Mutations in a nanobody against a PTS sugar transporter subunit IIA

The starting design is a 123-residue nanobody that sits with CDR3 against loops, strands and helices of its target, PTS sugar transporter subunit IIA from Leptotrichiaceae, while CDR1 and much of CDR2 rest on a helix. All structures and outcomes here are computed predictions, and no binding has been measured.

Target: MKKITDYLKVETVNLNLEAKDKKAVLKELFEQLQNSSEITDKSKCYEDLLEREKLGSTGIGEGFAIPHAKSDFVKELIMTVGISKNPIEYDAVDGKPVNIFFMFLSPNELSQEYLILLAKISRFIREPNFKSELLSAKSKEEIAEILLSKEED

Starting design: QVQLVESGGGLVQAGGSLRLSCAASESLFNLYTLGWFRQAPGPEREFVATIRGDGGLIYYRNSVKGRFTISRDNAKNTVYLQMNNMKPEDTAVYYCAAGPDIIGKRAEQYEYWGQGTQVTVSS

Predicted starting complex, target first:
């Protein structure tokens, strides 16, 4: 059974996002993943991400967002993490700005893996210290360790 | 066998209450976002409330906040919509829906739909 860290492109993790608004952060996050071998068409994959976001904000509250899309232009489920020290206005469902982004891209045919990943992320977000642990992380590897530790619960 | 079956619709006077039920297949109930949409005369089904399968993420249309409550019963694979202080503008066919996205306020994000149950609020 694959773990959440099997989807995470750890080398792409960004602890210091520079974007200042929603459009810029979506671009910055996608640029973290765009050179991954799993992406077969950068422009079309990025358009799929933007089209999903148009359906409604992926800012799920309490400082988290999960920008994501299903796309014919990615071969495997992949994920990256971005952290902004400055809160970003993201039209989140609770009206609060966002500091922590989980972005993932999935092939259309991987529905079960996609659903399981979404369930894991939504569970972690509700755990009381998860946000502060991520904000305190000093390295990309520390992000992966935090996610792995939450998966065992 | 993927199914969503609504029940509990009917006639209620303004200010009254009604509870809708949606029995869901185990696979939908456990992995999908479940939600209630409604359709008054007109082309569009409008979002009412959603609950992620584990019960952790709940969202409401602003016009029903404080009046409607979505909940789930894991033993029965059933989602409820408790509708209190009902108003004539709540009159609609109410649909249970299931979709794969963790947040889904638009009907096109939902893959499975029940047959609908009529709710009528008389003044």
């Amino acid at each position: 059974m694959k773990k959440i860290t099997d989807y995470l492109k750890v080398e792409t993790v960004n602890l210091n996002l520079e974007a200042k608004d929603k459009k810029a952060v979506l671009k910055e996050l996608f640029e973290q993943l765009q050179n991954s071998s799993e992406i077969t068409d950068k422009s079309k994959c990025y358009e799929d991400l933007l089209e999903r976001e148009k359906l409604g904000s992926t800012g799920i509250g309490e400082g988290f967002a999960i920008p994501h899309a299903k796309s014919d232009f990615v071969k495997e489920l992949i994920m990256t993490v971005g952290i902004s020290k400055n809160p970003i206005e993201y039209d989140a469902v609770d009206g609060k700005p966002v500091n922590i982004f989980f972005m993932f891209l999935s092939p259309n045919e991987l529905s079960q893996e996609y659903l399981i990943l979404l369930a894991k992320i939504s569970r972690f977000i509700r755990e009381p210290n998860f946000k502060s642990e991520l904000l305190s992380a000093k390295s990309k590897e520390e992000i992966a360790e935090i996610l792995l530790s939450k998966e065992e619960d | 066998q993927v199914q969503l079956v609504e029940s509990g619709g009917g006639l209620v006077q303004a200010g009254g209450s009604l509870r809708l039920s949606c029995a869901a297949s185990e696979s939908l109930f456990n992995l999908y976002t479940l939600g209630w949409f409604r359709q008054a005369p007109g082309p569009e089904r409008e979002f009412v409330a959603t609950i992620r399968g584990d019960g952790g993420l709940i969202y409401y249309r602003n016009s029903v906040k404080g009046r409607f409550t979505i909940s789930r019963d894991n033993a029965k694979n059933t989602v409820y919509l408790q509708m209190n202080n009902m108003k004539p503008e709540d009159t609609a066919v109410y649909y249970c829906a299931a979709g794969p996205d963790i947040i889904g306020k638009r009907a096109e994000q939902y893959e499975y739909w029940g047959q609908g149950t009529q709710v009528t609020v008389s003044s």

Numbering runs sequentially along each chain, with no antibody scheme, and every mutation is in the binder. Binder L31, Y32, R52 and L57 lie along the target helix bearing L115, A119 and S122, and binder D54 pairs with target R126. In CDR3, D101, I102 and I103 meet the surface around target H68, while R106 and Q109 lean on target L55.

Design 1 makes D101->N, replacing an aspartate that forms a salt bridge with target R52 and a hydrogen bond with target H68. The prediction classes this mutant as strongly affinity-reducing. No reliable pose emerges. Asparagine keeps the size but drops the charge, so the charge probably matters.

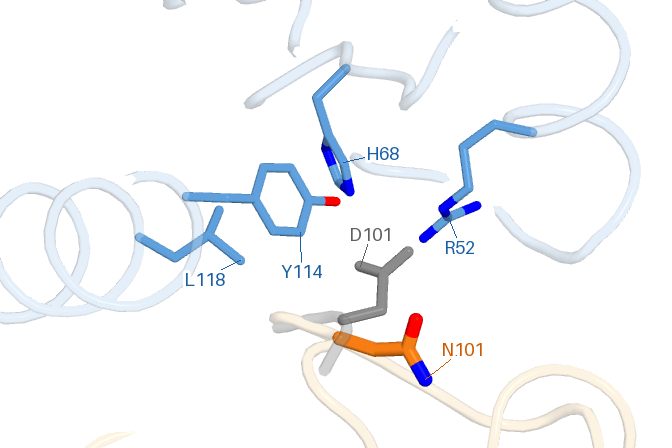
D101->N laid onto the earlier pose near target R52 and H68, with the old side chain gray, the new one orange and target residues blue. Dashes in these pictures mark polar contacts in a single prediction; the discussion ignores those that don't recur across predictions.

Design 2 makes I102->F, where isoleucine rests against target I66 and L118. Predicted binding goes down. The binder cannot be placed with confidence; the ring may be too bulky for this spot.

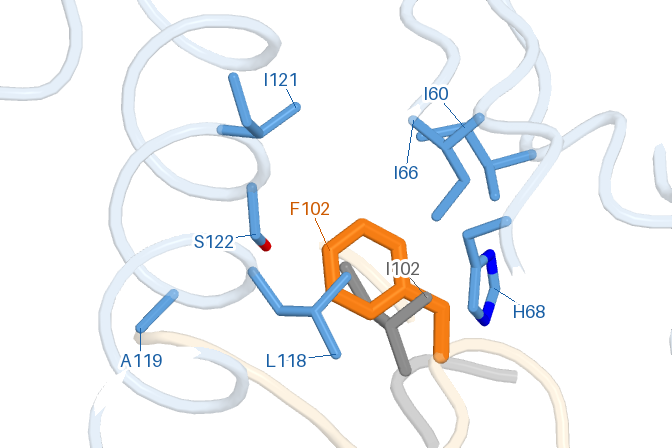
I102->F among target I60, I66, H68 and L118.

Design 3 combines I102->P and I103->F. I102 touches target I66 and L118; I103 covers target T58, I60 and V93, and its backbone hydrogen-bonds to target R52. In modelled binding, the variant falls far short of the working design. Its pose is uncertain, and the two effects cannot be separated.

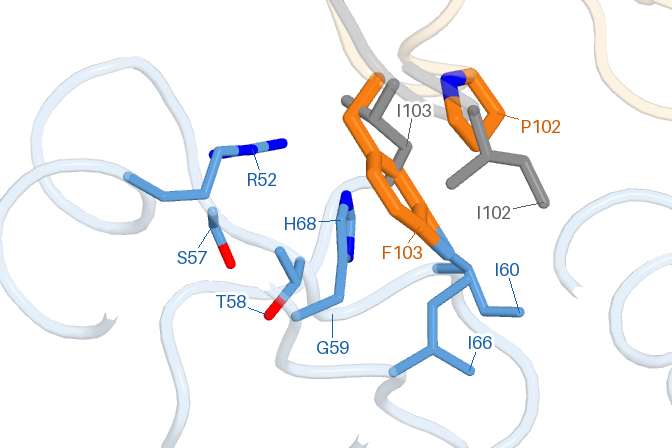
I102->P and I103->F near target R52, T58, I60 and I66.

Design 4 makes Y59->D. The tyrosine lies against target V93 and hydrogen-bonds to the backbone of target I60. Contact with the target is expected to weaken. There is no dependable pose, but a short, charged side chain seems a poor substitute for a ring on this nonpolar patch.

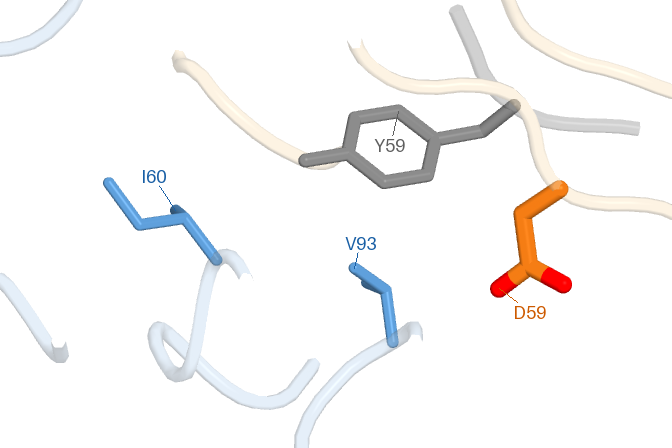
Y59->D beside target I60 and V93.

Design 5 alters the binder by Y59->H and D101->E, at the ring touching target I60 and V93 and the acid engaging target R52 and H68. Its predicted grip loosens, and its placement is unresolved. Glutamate keeps the charge, so its extra length, the more polar histidine ring, or both could be responsible.

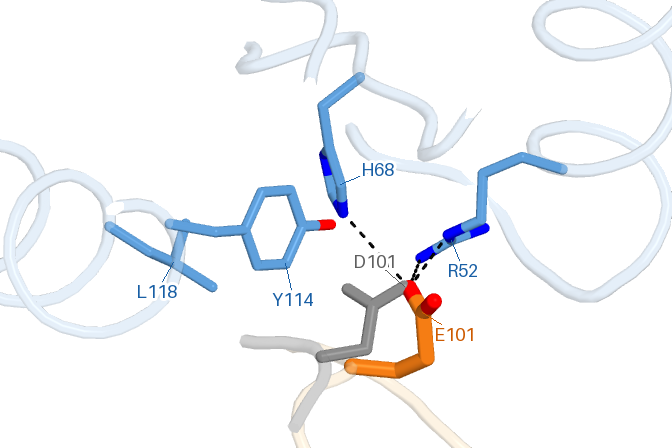
D101->E near target R52 and H68.

Design 6 makes P100->D, where proline only grazes target Y114, L115 and L118. Judged against the working design, it confers improved predicted binding. D100 forms a salt bridge with target K70 and rests against target L115, so the gain plausibly comes from pairing with a previously unused positive charge. This becomes the working design.

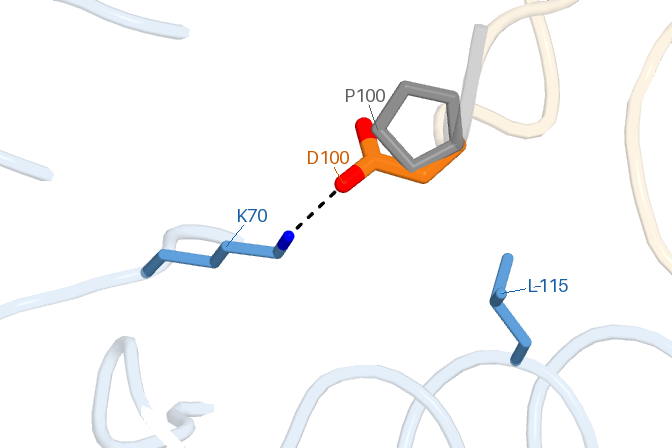
P100->D with target K70 and L115.

Design 7 combines D100->E and D101->N, changing the acids paired with target K70 and R52, respectively. The computed classification is strongly affinity-reducing. No trustworthy pose results. D101->N alone is already damaging in design 1 and could explain the drop, leaving the effect of E100 unknown.

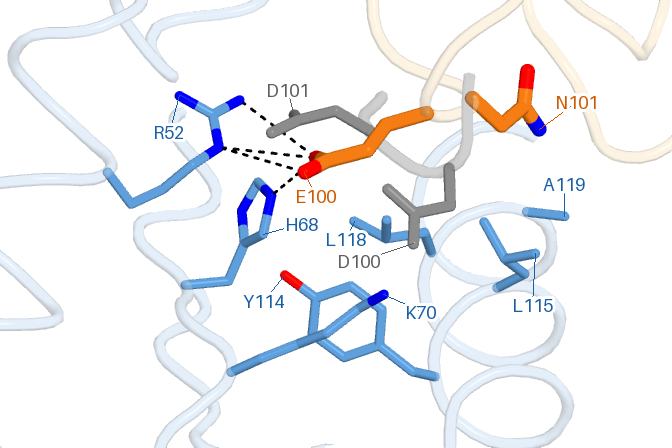
D100->E and D101->N near target R52, H68 and K70.

Design 8 makes D100->P and I103->A, replacing the partner of target K70 and the isoleucine over target T58 and I60. Predicted binding goes down sharply, with no settled pose. The reversion removes the acid gained in design 6, and alanine probably leaves the target loop poorly covered, though its share is not isolated.

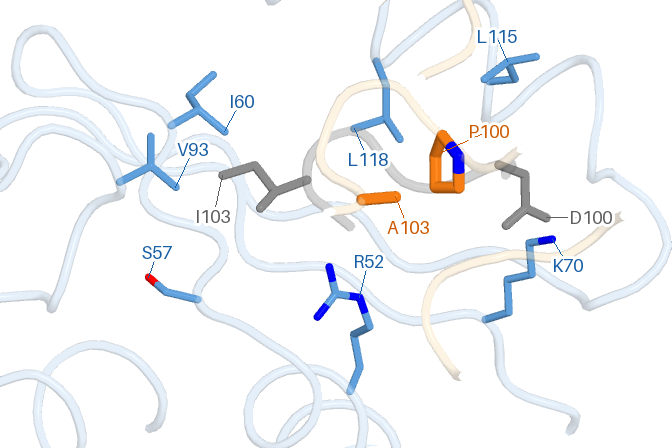
D100->P and I103->A near target I60, K70, V93 and L115.

Design 9 combines R52->F and Y59->F. Binder R52 now only brushes target L115, L118, A119 and S122, while Y59 touches target V93 and hydrogen-bonds to the target I60 backbone. The variant's predicted binding outperforms the working design. F52 settles against target L115, L118 and A119, and F59 gives up the hydrogen bond to lie against target I60 and V93. Binder I103 shifts from target V93 to I66, and binder D100 gains a hydrogen bond to target S111. Better nonpolar packing is the likely reason, although neither ring can be credited alone. Both mutations carry forward.

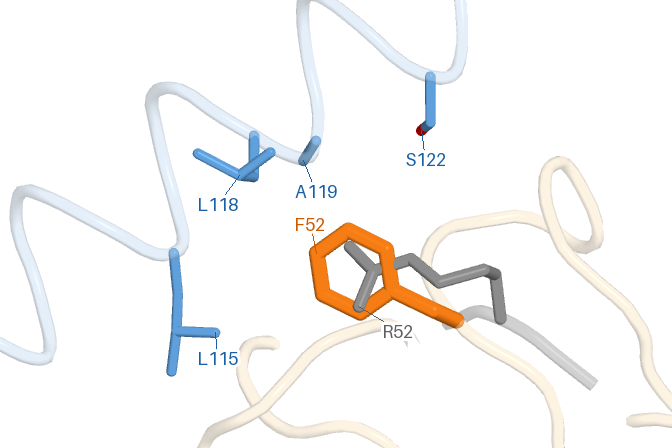
Binder R52->F against target L115, L118, A119 and S122.

Design 10 applies F59->Y and D101->N, at the ring on target I60 and V93 and the acid on target R52 and H68. Binding is expected to weaken greatly. Y59 recovers its hydrogen bond to the target backbone, but N101 holds no stable contact. Together with design 1, this points to the missing charge.

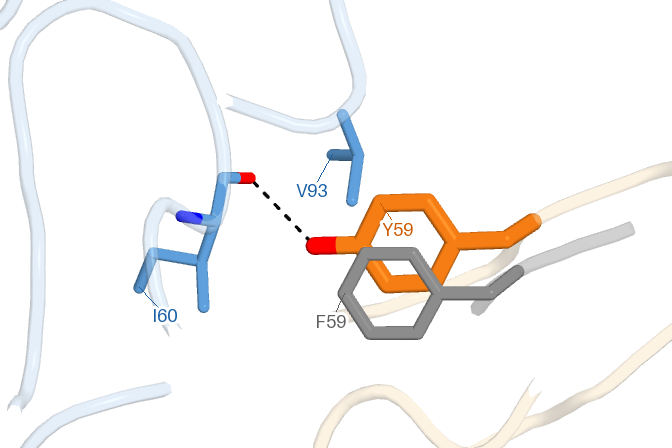
F59->Y beside target I60 and V93.

Design 11 alters the binder by F52->Y and I102->M. F52 covers target L115, L118 and A119, and I102 touches target I66 and L118. The modelled grip loosens. M102 keeps the same partners, while Y52 trades target L115 for S122 and hydrogen-bonds to the target A119 backbone. Binder F59 also loses target I60. The hydroxyl may pull the ring off its nonpolar seat, but methionine could contribute too.

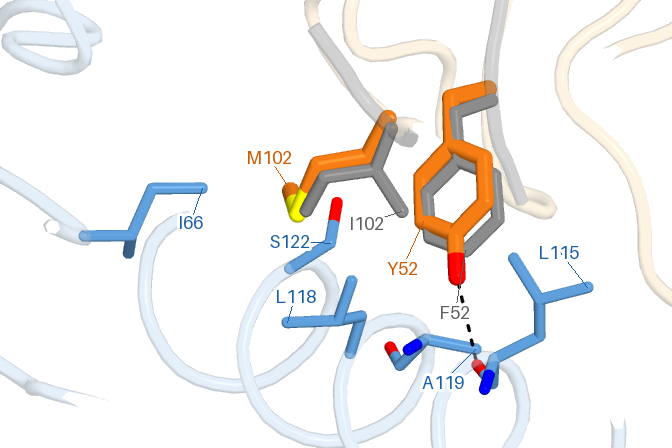
F52->Y and I102->M with target I66, L115, L118, A119 and S122.

Design 12 combines G56->D and I102->P. The glycine scarcely reaches target R126, and the isoleucine sits against target I66 and L118. Compared with the working design, the pair improves predicted binding. D56 forms a salt bridge with target R126 and touches target S122 and R123. P102 exchanges target I66 for H68 while keeping L118, and binder F52 extends to target S122. The acid suits this basic end of the helix, and proline may stiffen CDR3, but their contributions are not separated. Both join the working design.

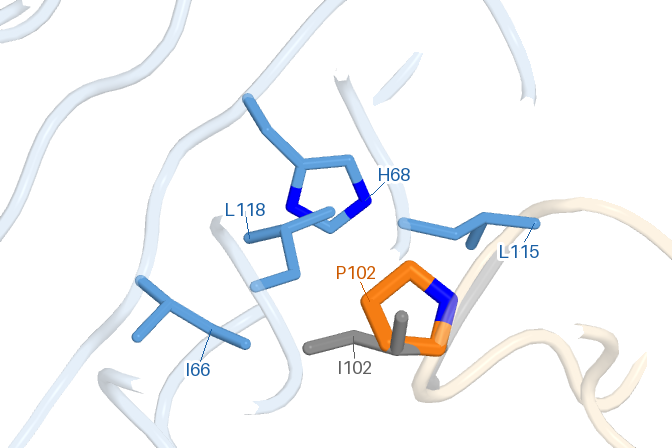
I102->P among target I66, H68, L115 and L118.

Design 13 makes F52->L, replacing the ring that spans target L115, L118, A119 and S122. The mutant is predicted to be affinity-reducing. Leucine falls short of target S122, binder D56 also loses that serine, and binder L31 and Y32 leave target L115. New contacts, including a salt bridge from binder D56 to target R123, apparently do not compensate. The broader ring may help seat its neighbors along the helix.

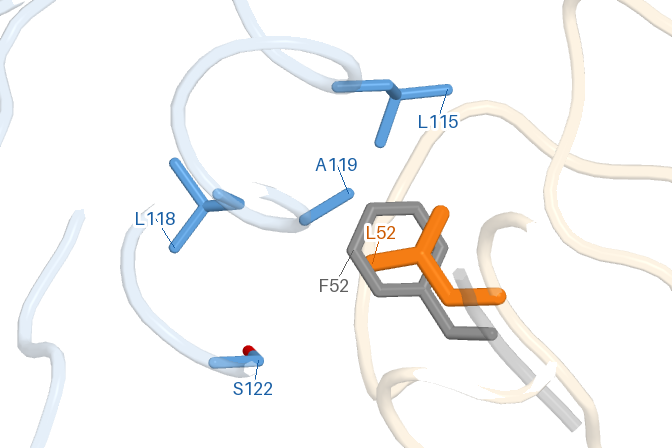
F52->L against target L115, L118, A119 and S122.

Design 14 pairs F52->L, on that same helical patch, with I103->F, where isoleucine now touches target T58, I60, I66 and H68. Computed binding drops steeply. L52 reaches only target L115 and A119, and the neighboring losses of design 13 recur. F103 keeps the isoleucine's partners. The larger drop suggests that this ring fits poorly, though its contacts do not show why.

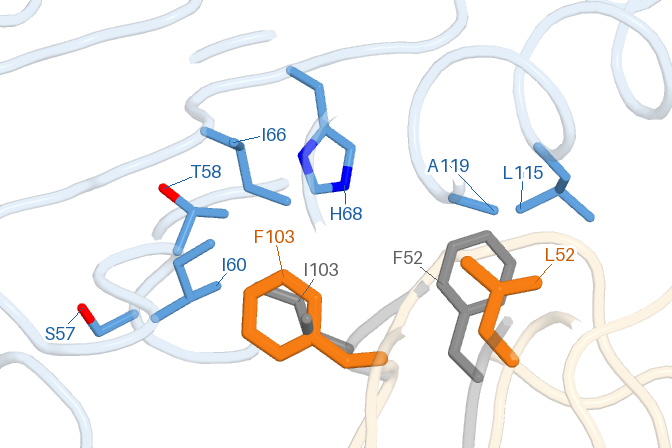
F52->L and I103->F with target T58, I60, I66, H68, L115 and A119.

Design 15 applies L57->Y, where leucine rests on target S122. The hold on the target is expected to weaken. Y57 adds a hydrogen bond to target S122 and reaches target I60, yet binder F52 loses target L118 and S122, and binder D56 loses target R123. The larger side chain seems to gain at its neighbors' expense.

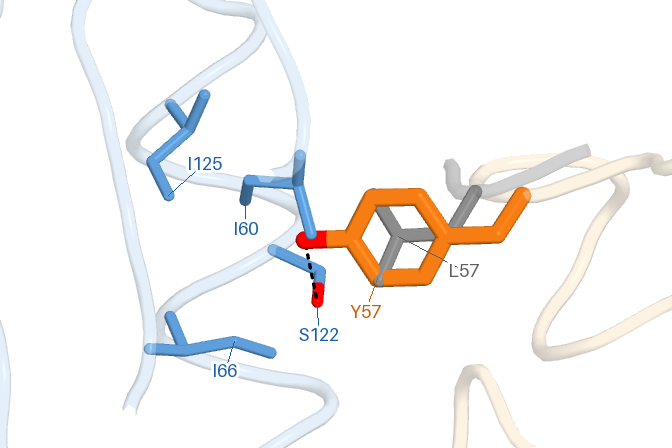
L57->Y near target I60, I66, S122 and I125.

Design 16 alters the binder by Y32->I, replacing a ring that leans on target L115. Its predicted grip slackens. I32 makes no lasting contact, and despite some gains elsewhere, binder F52, D100 and I103 lose their contacts with target S122, S111 and H68, respectively. Isoleucine probably lacks the reach to support this edge of the interface.

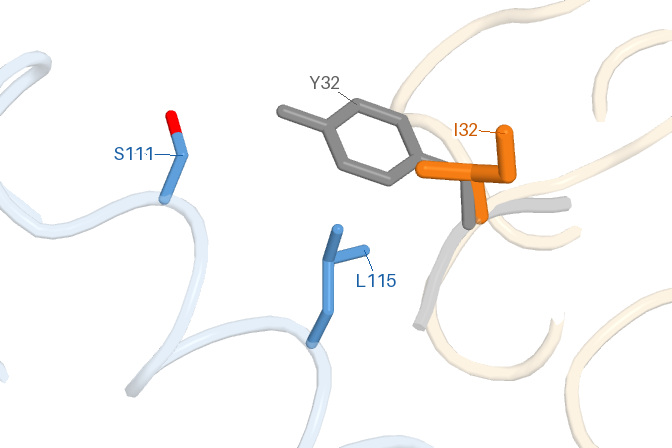
Y32->I near target S111 and L115.

The best overall is design 12, carrying R52->F, G56->D, Y59->F, P100->D and I102->P. It is predicted to bind far better than the start, with a confidently modelled interface.

Final design: QVQLVESGGGLVQAGGSLRLSCAASESLFNLYTLGWFRQAPGPEREFVATIFGDGDLIFYRNSVKGRFTISRDNAKNTVYLQMNNMKPEDTAVYYCAAGDDPIGKRAEQYEYWGQGTQVTVSS

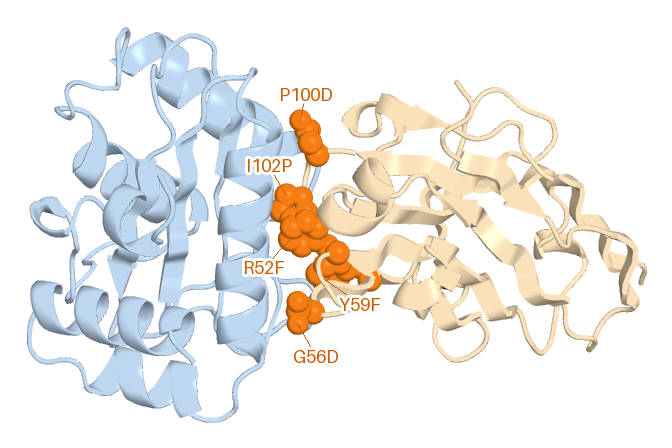
The whole final complex, with the target pale blue, the binder pale orange and side chains that differ from the start as orange spheres.

The predictions favor a binder that meets this target's positive charges with aspartates: D101 at target R52 and H68, D100 at target K70, and D56 at target R126. They favor nonpolar side chains between these, with F52 on the target helix from L115 to S122, F59 on target I60 and V93, P102 on target H68 and L118, and I103 over target T58, I60 and I66. Binder Y32 and L57 support the edges. The gains involving F52 and F59, and D56 and P102, are seen only as pairs.

The predictions most clearly disfavor removing the charge at binder position 101. They also disfavor aspartate at 59, leucine at 52, isoleucine at 32, and bulky rings at 57, 102 and probably 103. An added hydrogen bond does not appear to pay when nearby nonpolar packing is lost.